Fitting a helical minibinder to superoxide dismutase

A protein surface that mixes hydrocarbon with charge sets a binder two tasks: covering nonpolar side chains, and replacing the hydrogen bonds that polar groups lose when water is displaced. This site, on superoxide dismutase from a Saprospiraceae bacterium, posed both, with leucine and isoleucine lying among histidines, lysines and acidic residues on a largely helical surface.

The target sequence was: MKSQLMFFLFTLLMVTNACEPKNTAKSSGSDTLQLNNGEKWEVNEEMMPYLKGMQGALLSYDVAEGDYTMLAETLHGYNKKLIKSCTMDGKSHDQLHVWLHPYLELTDALSKAKTADDAAQIVLKIKSSFETFNQHFQ

The starting binder, 83 residues long, was: NEEEIEEEIEDVERRMKRKFPNLYKHLRNFIEFLVENEVNEEEEEYLDFVVNLYLANFFDEGDEDAEEFLRLWRELKRLVRRR

Backbone model:
């Protein structure tokens, strides 16, 4: 069904790009991040060092004195390794993309941030993105 | 001619998958949406955004492989428009 797939992807993008409160009524719209019958989706083991590296970089980042340009570069480096290491397939891969696409948009936004205040807000959204990841993937 | 265009579309998709198997896997649903539908200007703009977002996170700036994938993407769009 052509329109339903693109409508789903288009609606997801519109929610994440134009208006992005994490707790909006996404449960009523297009495909949203779900659990696998109440259980988390499994990522392949090769992805784990990079997911841990991303979260470690975020955890160690100092909002008051940190270099957000360097954080963005660090996350982009991990993003490349994560994407290249992914061997997930089927439904788990589809669900990964529901999370991954908005996360990549956030790291792109961080690299383009013009003020420390804007960067700090984006970092909070990235941290929230990983909270969501940890609730849905293992 | 429509049959020839469909064969060219399939060839471009095979070249994407062969040369960039991991990137193609991540973009598969978007590529299939372009190929299987009549895509309007807003939808095409969104697909372009997604492709460029993944390329920026898959390749270093100026990487020749990123430019090769973009050439294949542009060719695919050109063929679909002719169909």
């Amino acid at each position: 069904m052509k329109s339903q797939l693109m409508f789903f992807l288009f609606t997801l993008l519109m929610v994440t790009n134009a208006c992005e409160p994490k707790n909006t009524a996404k449960s009523s719209g297009s495909d949203t991040l779900q659990l696998n019958n109440g259980e988390k989706w499994e990522v392949n083991e090769e992805m784990m060092p990079y997911l841990k590296g991303m979260q470690g970089a975020l955890l160690s980042y100092d909002v008051a004195e940190g270099d957000y340009t360097m954080l963005a570069e660090t996350l982009h480096g991990y993003n490349k390794k994560l994407i290249k290491s992914c061997t997930m397939d089927g439904k788990s891969h589809d669900q990964l993309h529901v999370w991954l696409h908005p996360y990549l948009e956030l790291t792109d936004a961080l690299s383009k941030a013009k003020t420390a205040d804007d960067a700090a807000q984006i970092v909070l959204k990235i941290k929230s993105s990983f909270e969501t990841f940890n609730q849905h993937f293992q | 001619n429509e049959e020839e265009i469909e064969e060219e579309i399939e060839d471009v998709e095979r070249r994407m998958k062969r040369k960039f198997p991991n990137l193609y896997k991540h973009l598969r649903n978007f590529i299939e949406f372009l190929v299987e539908n009549e895509v309007n200007e807003e939808e095409e703009e969104y697909l372009d955004f997604v492709v460029n977002l993944y390329l920026a996170n898959f390749f270093d700036e100026g990487d020749e492989d990123a430019e090769e994938f973009l050439r294949l993407w542009r060719e695919l769009k050109r063929l679909v428009r002719r169909r």

All structures and binding outcomes described here were predicted computationally, and none was measured in an experiment.

The starting binder met the target mainly through its second and third helices. A script chose the mutations, and each mutant was built on and compared with the template, meaning the best design so far.

The first mutant, Y46F, removed the hydroxyl from a helix 3 tyrosine that rested against the target's L13. Our calculations indicated that it was neutral toward complex formation, and it was not kept. The mutant could not be placed reliably on the target, so its contacts offered no explanation.

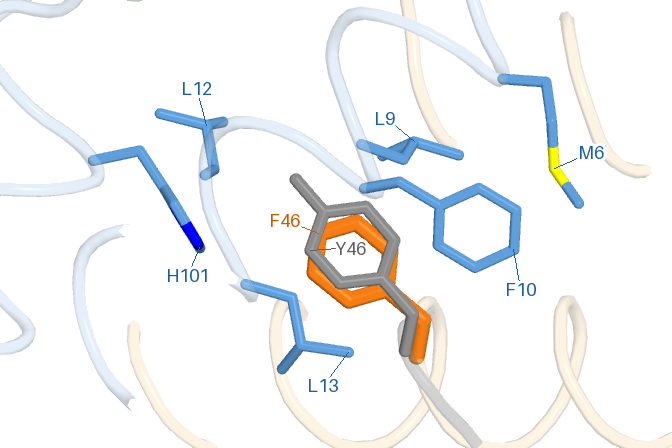
Y46F near target L9, L13 and H101, with the old side chain in gray, the new one in orange and target residues in blue. Each close-up shows one of several predicted models, with close polar atoms joined by dashes; the discussion ignores those that don't recur across predictions.

E36L replaced a helix 2 glutamate that had no consistent contact with the target. Predicted binding was on par with that of the template, which was retained. Leucine found no lasting partner either, suggesting that the position lay outside the interface.

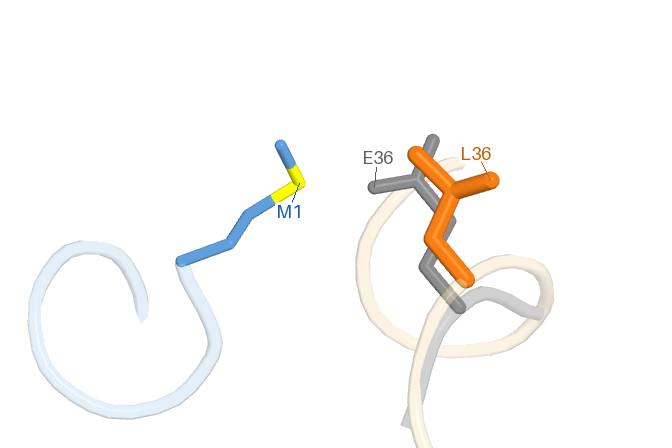
E36L, shown with target M1.

E42L made the same substitution in helix 3, at another glutamate without a regular partner on the target. It was predicted to be detrimental to binding and was discarded. No dependable model of the complex emerged, although exchanging a charge for hydrocarbon may have been costly at a position facing water.

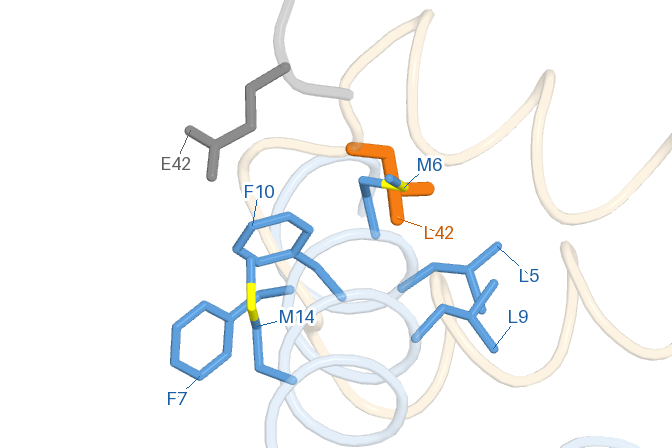
E42L laid onto the earlier design's pose, with target M6, L9, F10 and M14.

N22L/E43D altered a helix 2 asparagine that hydrogen-bonded to the target backbone at I83 and K84, and a helix 3 glutamate that grazed the target's M6. The calculations indicated that the pair disfavored complex formation, and both were dropped. The bound arrangement was uncertain. A leucine side chain cannot form hydrogen bonds, which offered a plausible cause, but neither mutation was tested alone.

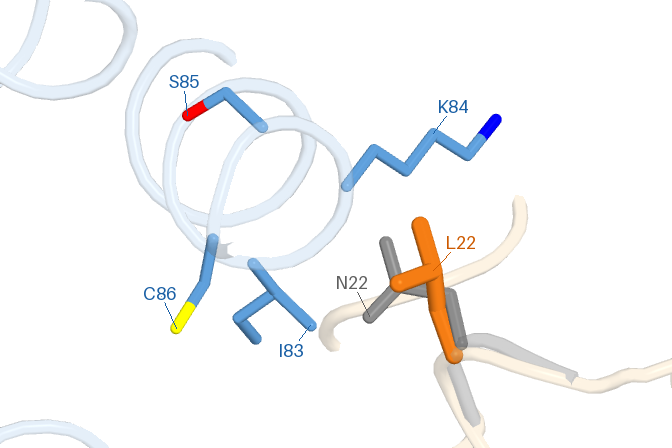
N22L laid onto the earlier design's pose, with target I83, K84, S85 and C86.

L47I/F58E changed two helix 3 residues, a leucine with no persistent target contact and a phenylalanine that lay against the target's I83 and K84. Modelled binding was weaker than that of the template, which stayed in place. The new contacts could not be established. Glutamate might seem a good partner for lysine, but it would cover isoleucine poorly; L47I may also have contributed.

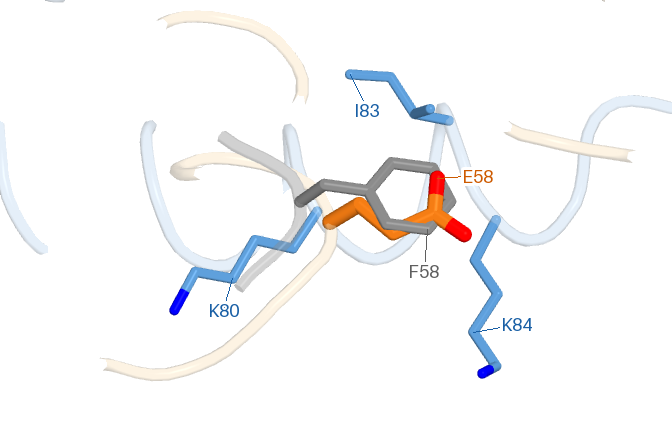
F58E, shown with target K80, I83 and K84.

E42D shortened the unpartnered helix 3 glutamate while preserving its charge. It was expected to be neutral for binding and was not adopted. Its placement on the target was doubtful, but the contrast with leucine suggested that charge or polarity mattered more here than length.

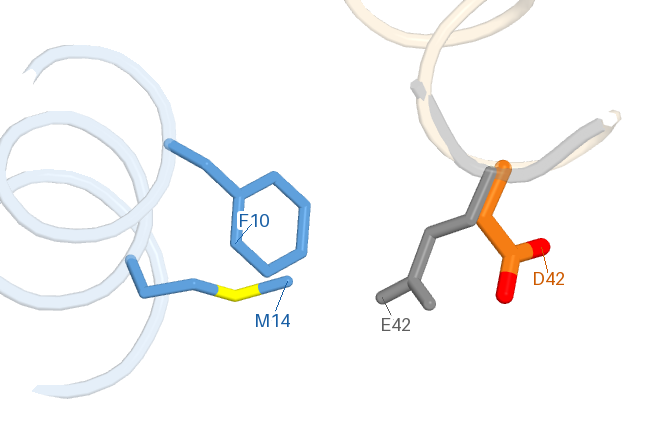
E42D laid onto the earlier design's pose, with target F10 and M14.

F49Y added a hydroxyl to a helix 3 ring that leaned on the target's E105. Our calculations indicated that it favored complex formation, and this mutant became the template. Tyrosine kept the packing and formed a hydrogen bond to the target's D108, while the binder's Y46 lost contact with target L13. The gain probably came from presenting a donor to a nearby carboxylate without giving up the ring.

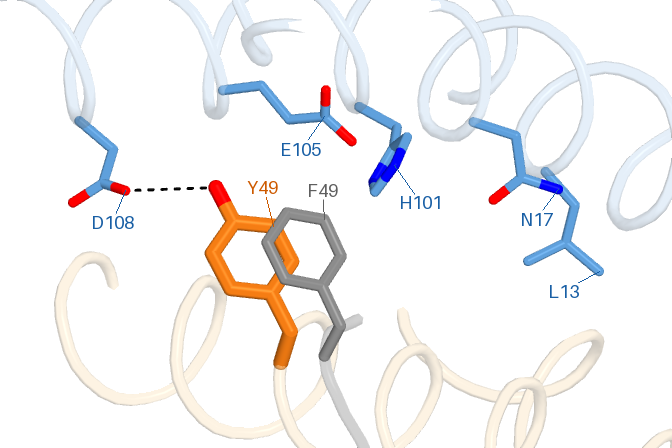
F49Y, shown with target H101, E105 and D108.

E36L was then tried on the new template, where the glutamate still lacked a stable target contact. Computed binding matched that of the template, and the mutation was left out. Leucine again engaged nothing consistently, so the added hydrocarbon apparently had nothing to cover.

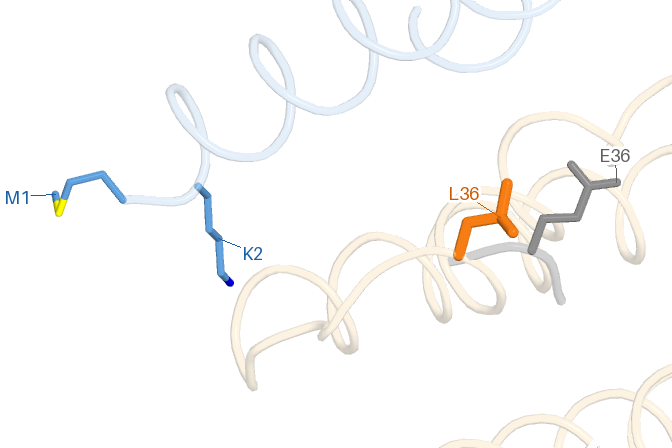
E36L, shown with target M1 and K2.

F58Y added a hydroxyl to the helix 3 phenylalanine lying on the target's I83 and K84. It was predicted to benefit binding and was carried forward with F49Y. Tyrosine preserved that packing and added a hydrogen bond with K84 involving the backbone, while the binder's Y54 recovered its original contact with target L100. As at position 49, the likely advantage was a polar interaction added to existing aromatic packing.

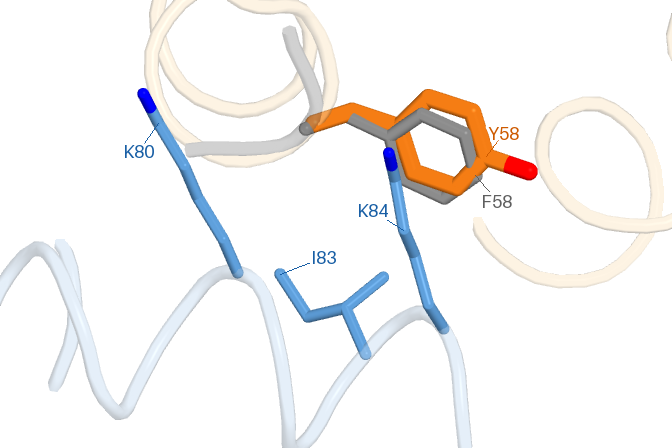
F58Y, shown with target K80, I83 and K84.

L53M put a longer, unbranched side chain in place of a helix 3 leucine seated against the target's L104, E105 and D108. The calculations indicated that it disfavored complex formation, so leucine stayed. Methionine still touched L104 and E105 and reached target H101, but lost D108. The branched, less flexible leucine probably fitted this spot better.

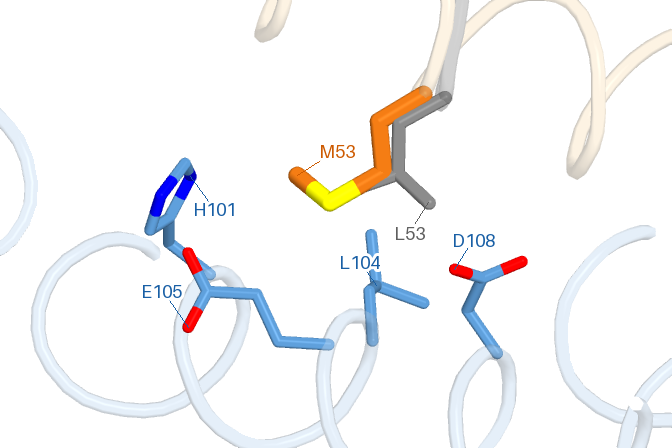
L53M, shown with target H101, L104, E105 and D108.

L53Q replaced the same leucine, between the target's L104 and its acidic neighbors, with a polar amide. Predicted binding was far weaker than that of the template, and the mutant was rejected. No reliable bound structure was obtained. Taken with methionine, the result suggested that shape mattered here and nonpolar character mattered more.

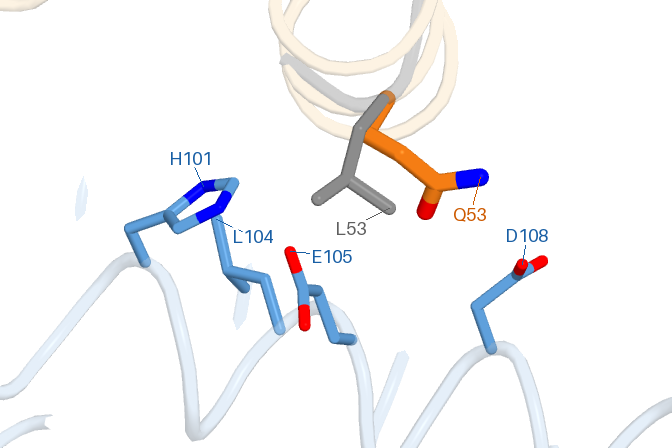
L53Q laid onto the earlier design's pose, with target H101, L104, E105 and D108.

Y54H introduced a smaller ring in helix 3, where tyrosine hydrogen-bonded to the target's H97 and packed against H97, L100 and L104. It was computed to be detrimental to binding and was not kept. The binder shifted, and of those contacts histidine retained only L104. It was probably too small and polar to span the patch.

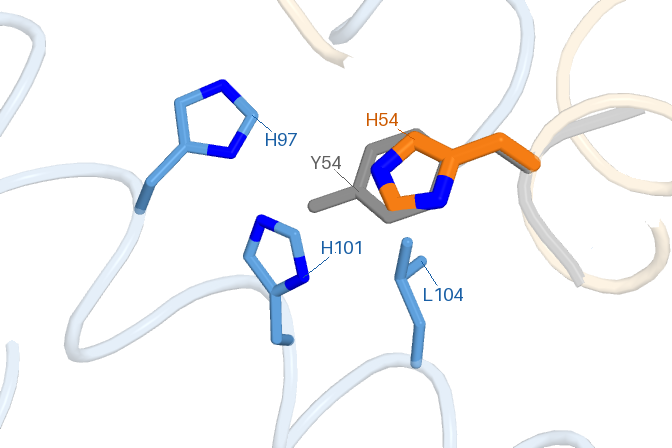
Y54H with the old binder laid onto the new pose, showing target H97, H101 and L104.

Y58E/F59S removed adjacent rings: the tyrosine that engaged the target's I83 and K84, and a loop phenylalanine that brushed target K80. Our calculations indicated that the pair strongly disfavored complex formation, and the template stood. The complex could not be modelled with confidence. Both mutants carrying glutamate at position 58 had fared poorly, consistent with a need for a ring there, though each included another mutation.

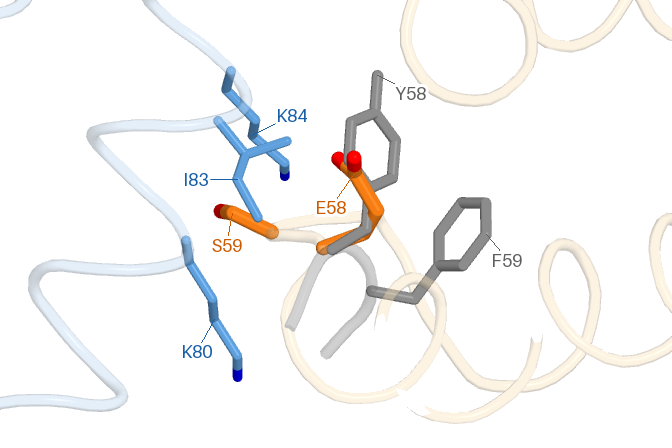
Y58E/F59S laid onto the earlier design's pose, with target K80, I83 and K84.

Y54W enlarged the ring that lay across the target's H97, L100 and L104. Modelled binding was stronger than that of the template, which this mutant replaced. Tryptophan kept that packing and extended it to target I83. The hydrogen bond to H97 disappeared, as did a salt bridge from binder R28 to target D94 and the packing of binder N57 against target N79. Broader nonpolar coverage apparently outweighed these losses, in keeping with the order histidine, tyrosine, tryptophan.

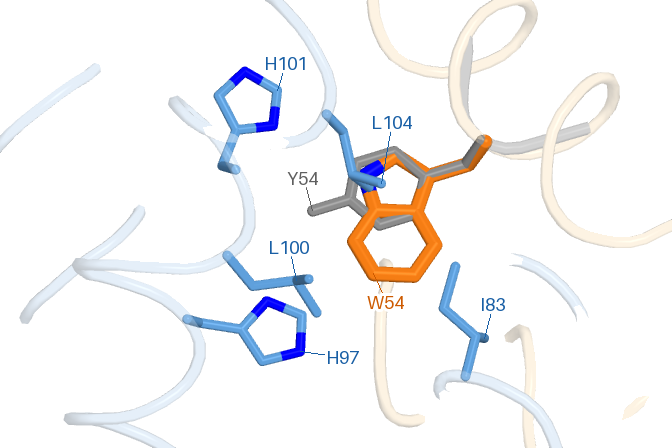
Y54W with the old binder laid onto the new pose, showing target I83, H97, L100 and L104.

H26W/N29P changed two residues in helix 2. The histidine touched the target's I83, C86 and H97 and hydrogen-bonded to H97 and the I83 backbone, whereas the asparagine had no regular partner. The pair was predicted to benefit binding, and both entered the template. The binder settled differently, with W26 against target I83, C86, H93, L96, H97 and L100 and sharing a backbone hydrogen bond with H97, which P29 only skimmed. Binder F30 gained contact with target H97, and W54 packed against and hydrogen-bonded to target H101, while binder K25 lost its bond to the target's C86 backbone. The larger ring may have filled the surface better, but proline can bend a helix and may have helped reposition it, so the credit could not be divided.

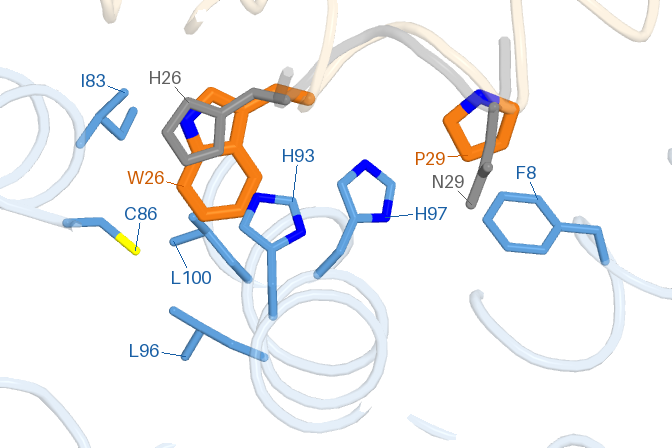
H26W/N29P, shown with target I83, C86, H93, L96, H97 and L100.

F33L trimmed a helix 2 phenylalanine that by now made only glancing contact with the target's K2 and L5. The calculations indicated that it was neutral toward complex formation, and phenylalanine was retained. Leucine made no sustained contact, suggesting that the ring had been contributing little.

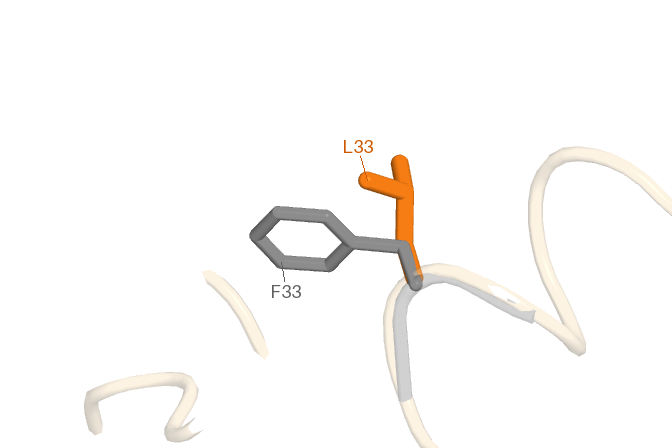
F33L with the old binder laid onto the new pose and no target residue near enough to be drawn.

A56K placed a long, positive side chain at a helix 3 alanine whose backbone hydrogen-bonded to the target's H76. Predicted binding was on par with that of the template, so alanine remained. Lysine kept the bond, packed against H76 and formed a salt bridge with target D108, but also approached target K112. Repulsion between the lysines may have cancelled the attraction.

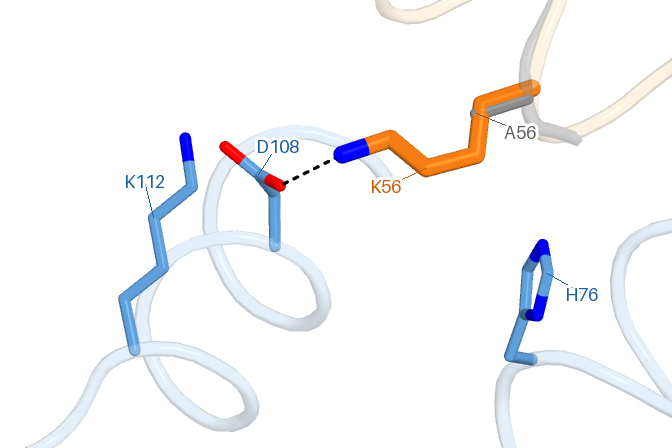
A56K, shown with target H76, D108 and K112.

The best design overall was H26W/N29P/F49Y/Y54W/F58Y, which had a confidently modelled interface and was predicted to bind far better than the starting binder.

Its sequence was: NEEEIEEEIEDVERRMKRKFPNLYKWLRPFIEFLVENEVNEEEEEYLDYVVNLWLANYFDEGDEDAEEFLRLWRELKRLVRRR

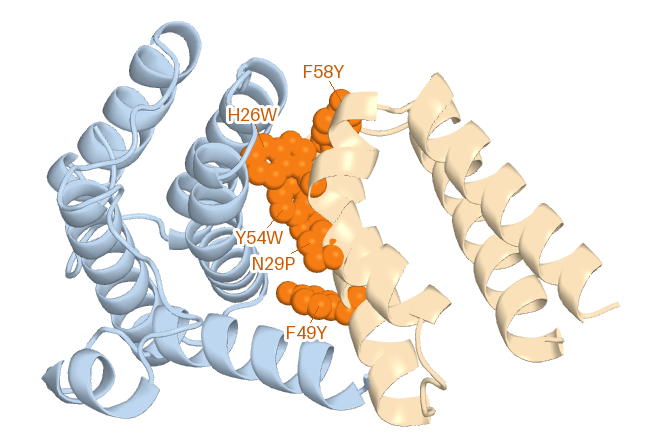
The whole final complex, with the target in pale blue, the binder in pale orange and side chains that differ from the start as orange spheres.

The predictions favored large aromatic side chains over the target's I83, H97 and L100, supplied by tryptophans at binder positions 54 and 26, the latter tested only with P29. Beside them, they favored leucine at 53 against target L104, and tyrosines at 49 and 58, which combined packing with hydrogen bonds to target D108 and K84, respectively. Polar contacts completed the final model: binder K25, E43 and D60 formed salt bridges with target D89, K2 and K80, respectively, binder Y46 hydrogen-bonded to target H101 and E105, and binder N57 to target N79.

The predictions argued against a smaller ring at binder position 54, methionine or glutamine at 53, leucine at 42 and, less certainly, glutamate at 58. Little was gained from hydrocarbon with nothing to cover, or from a salt bridge placed beside a like charge. They pointed to a binder that covered the target's nonpolar patch broadly and added hydrogen bonds at its edges without sacrificing packing.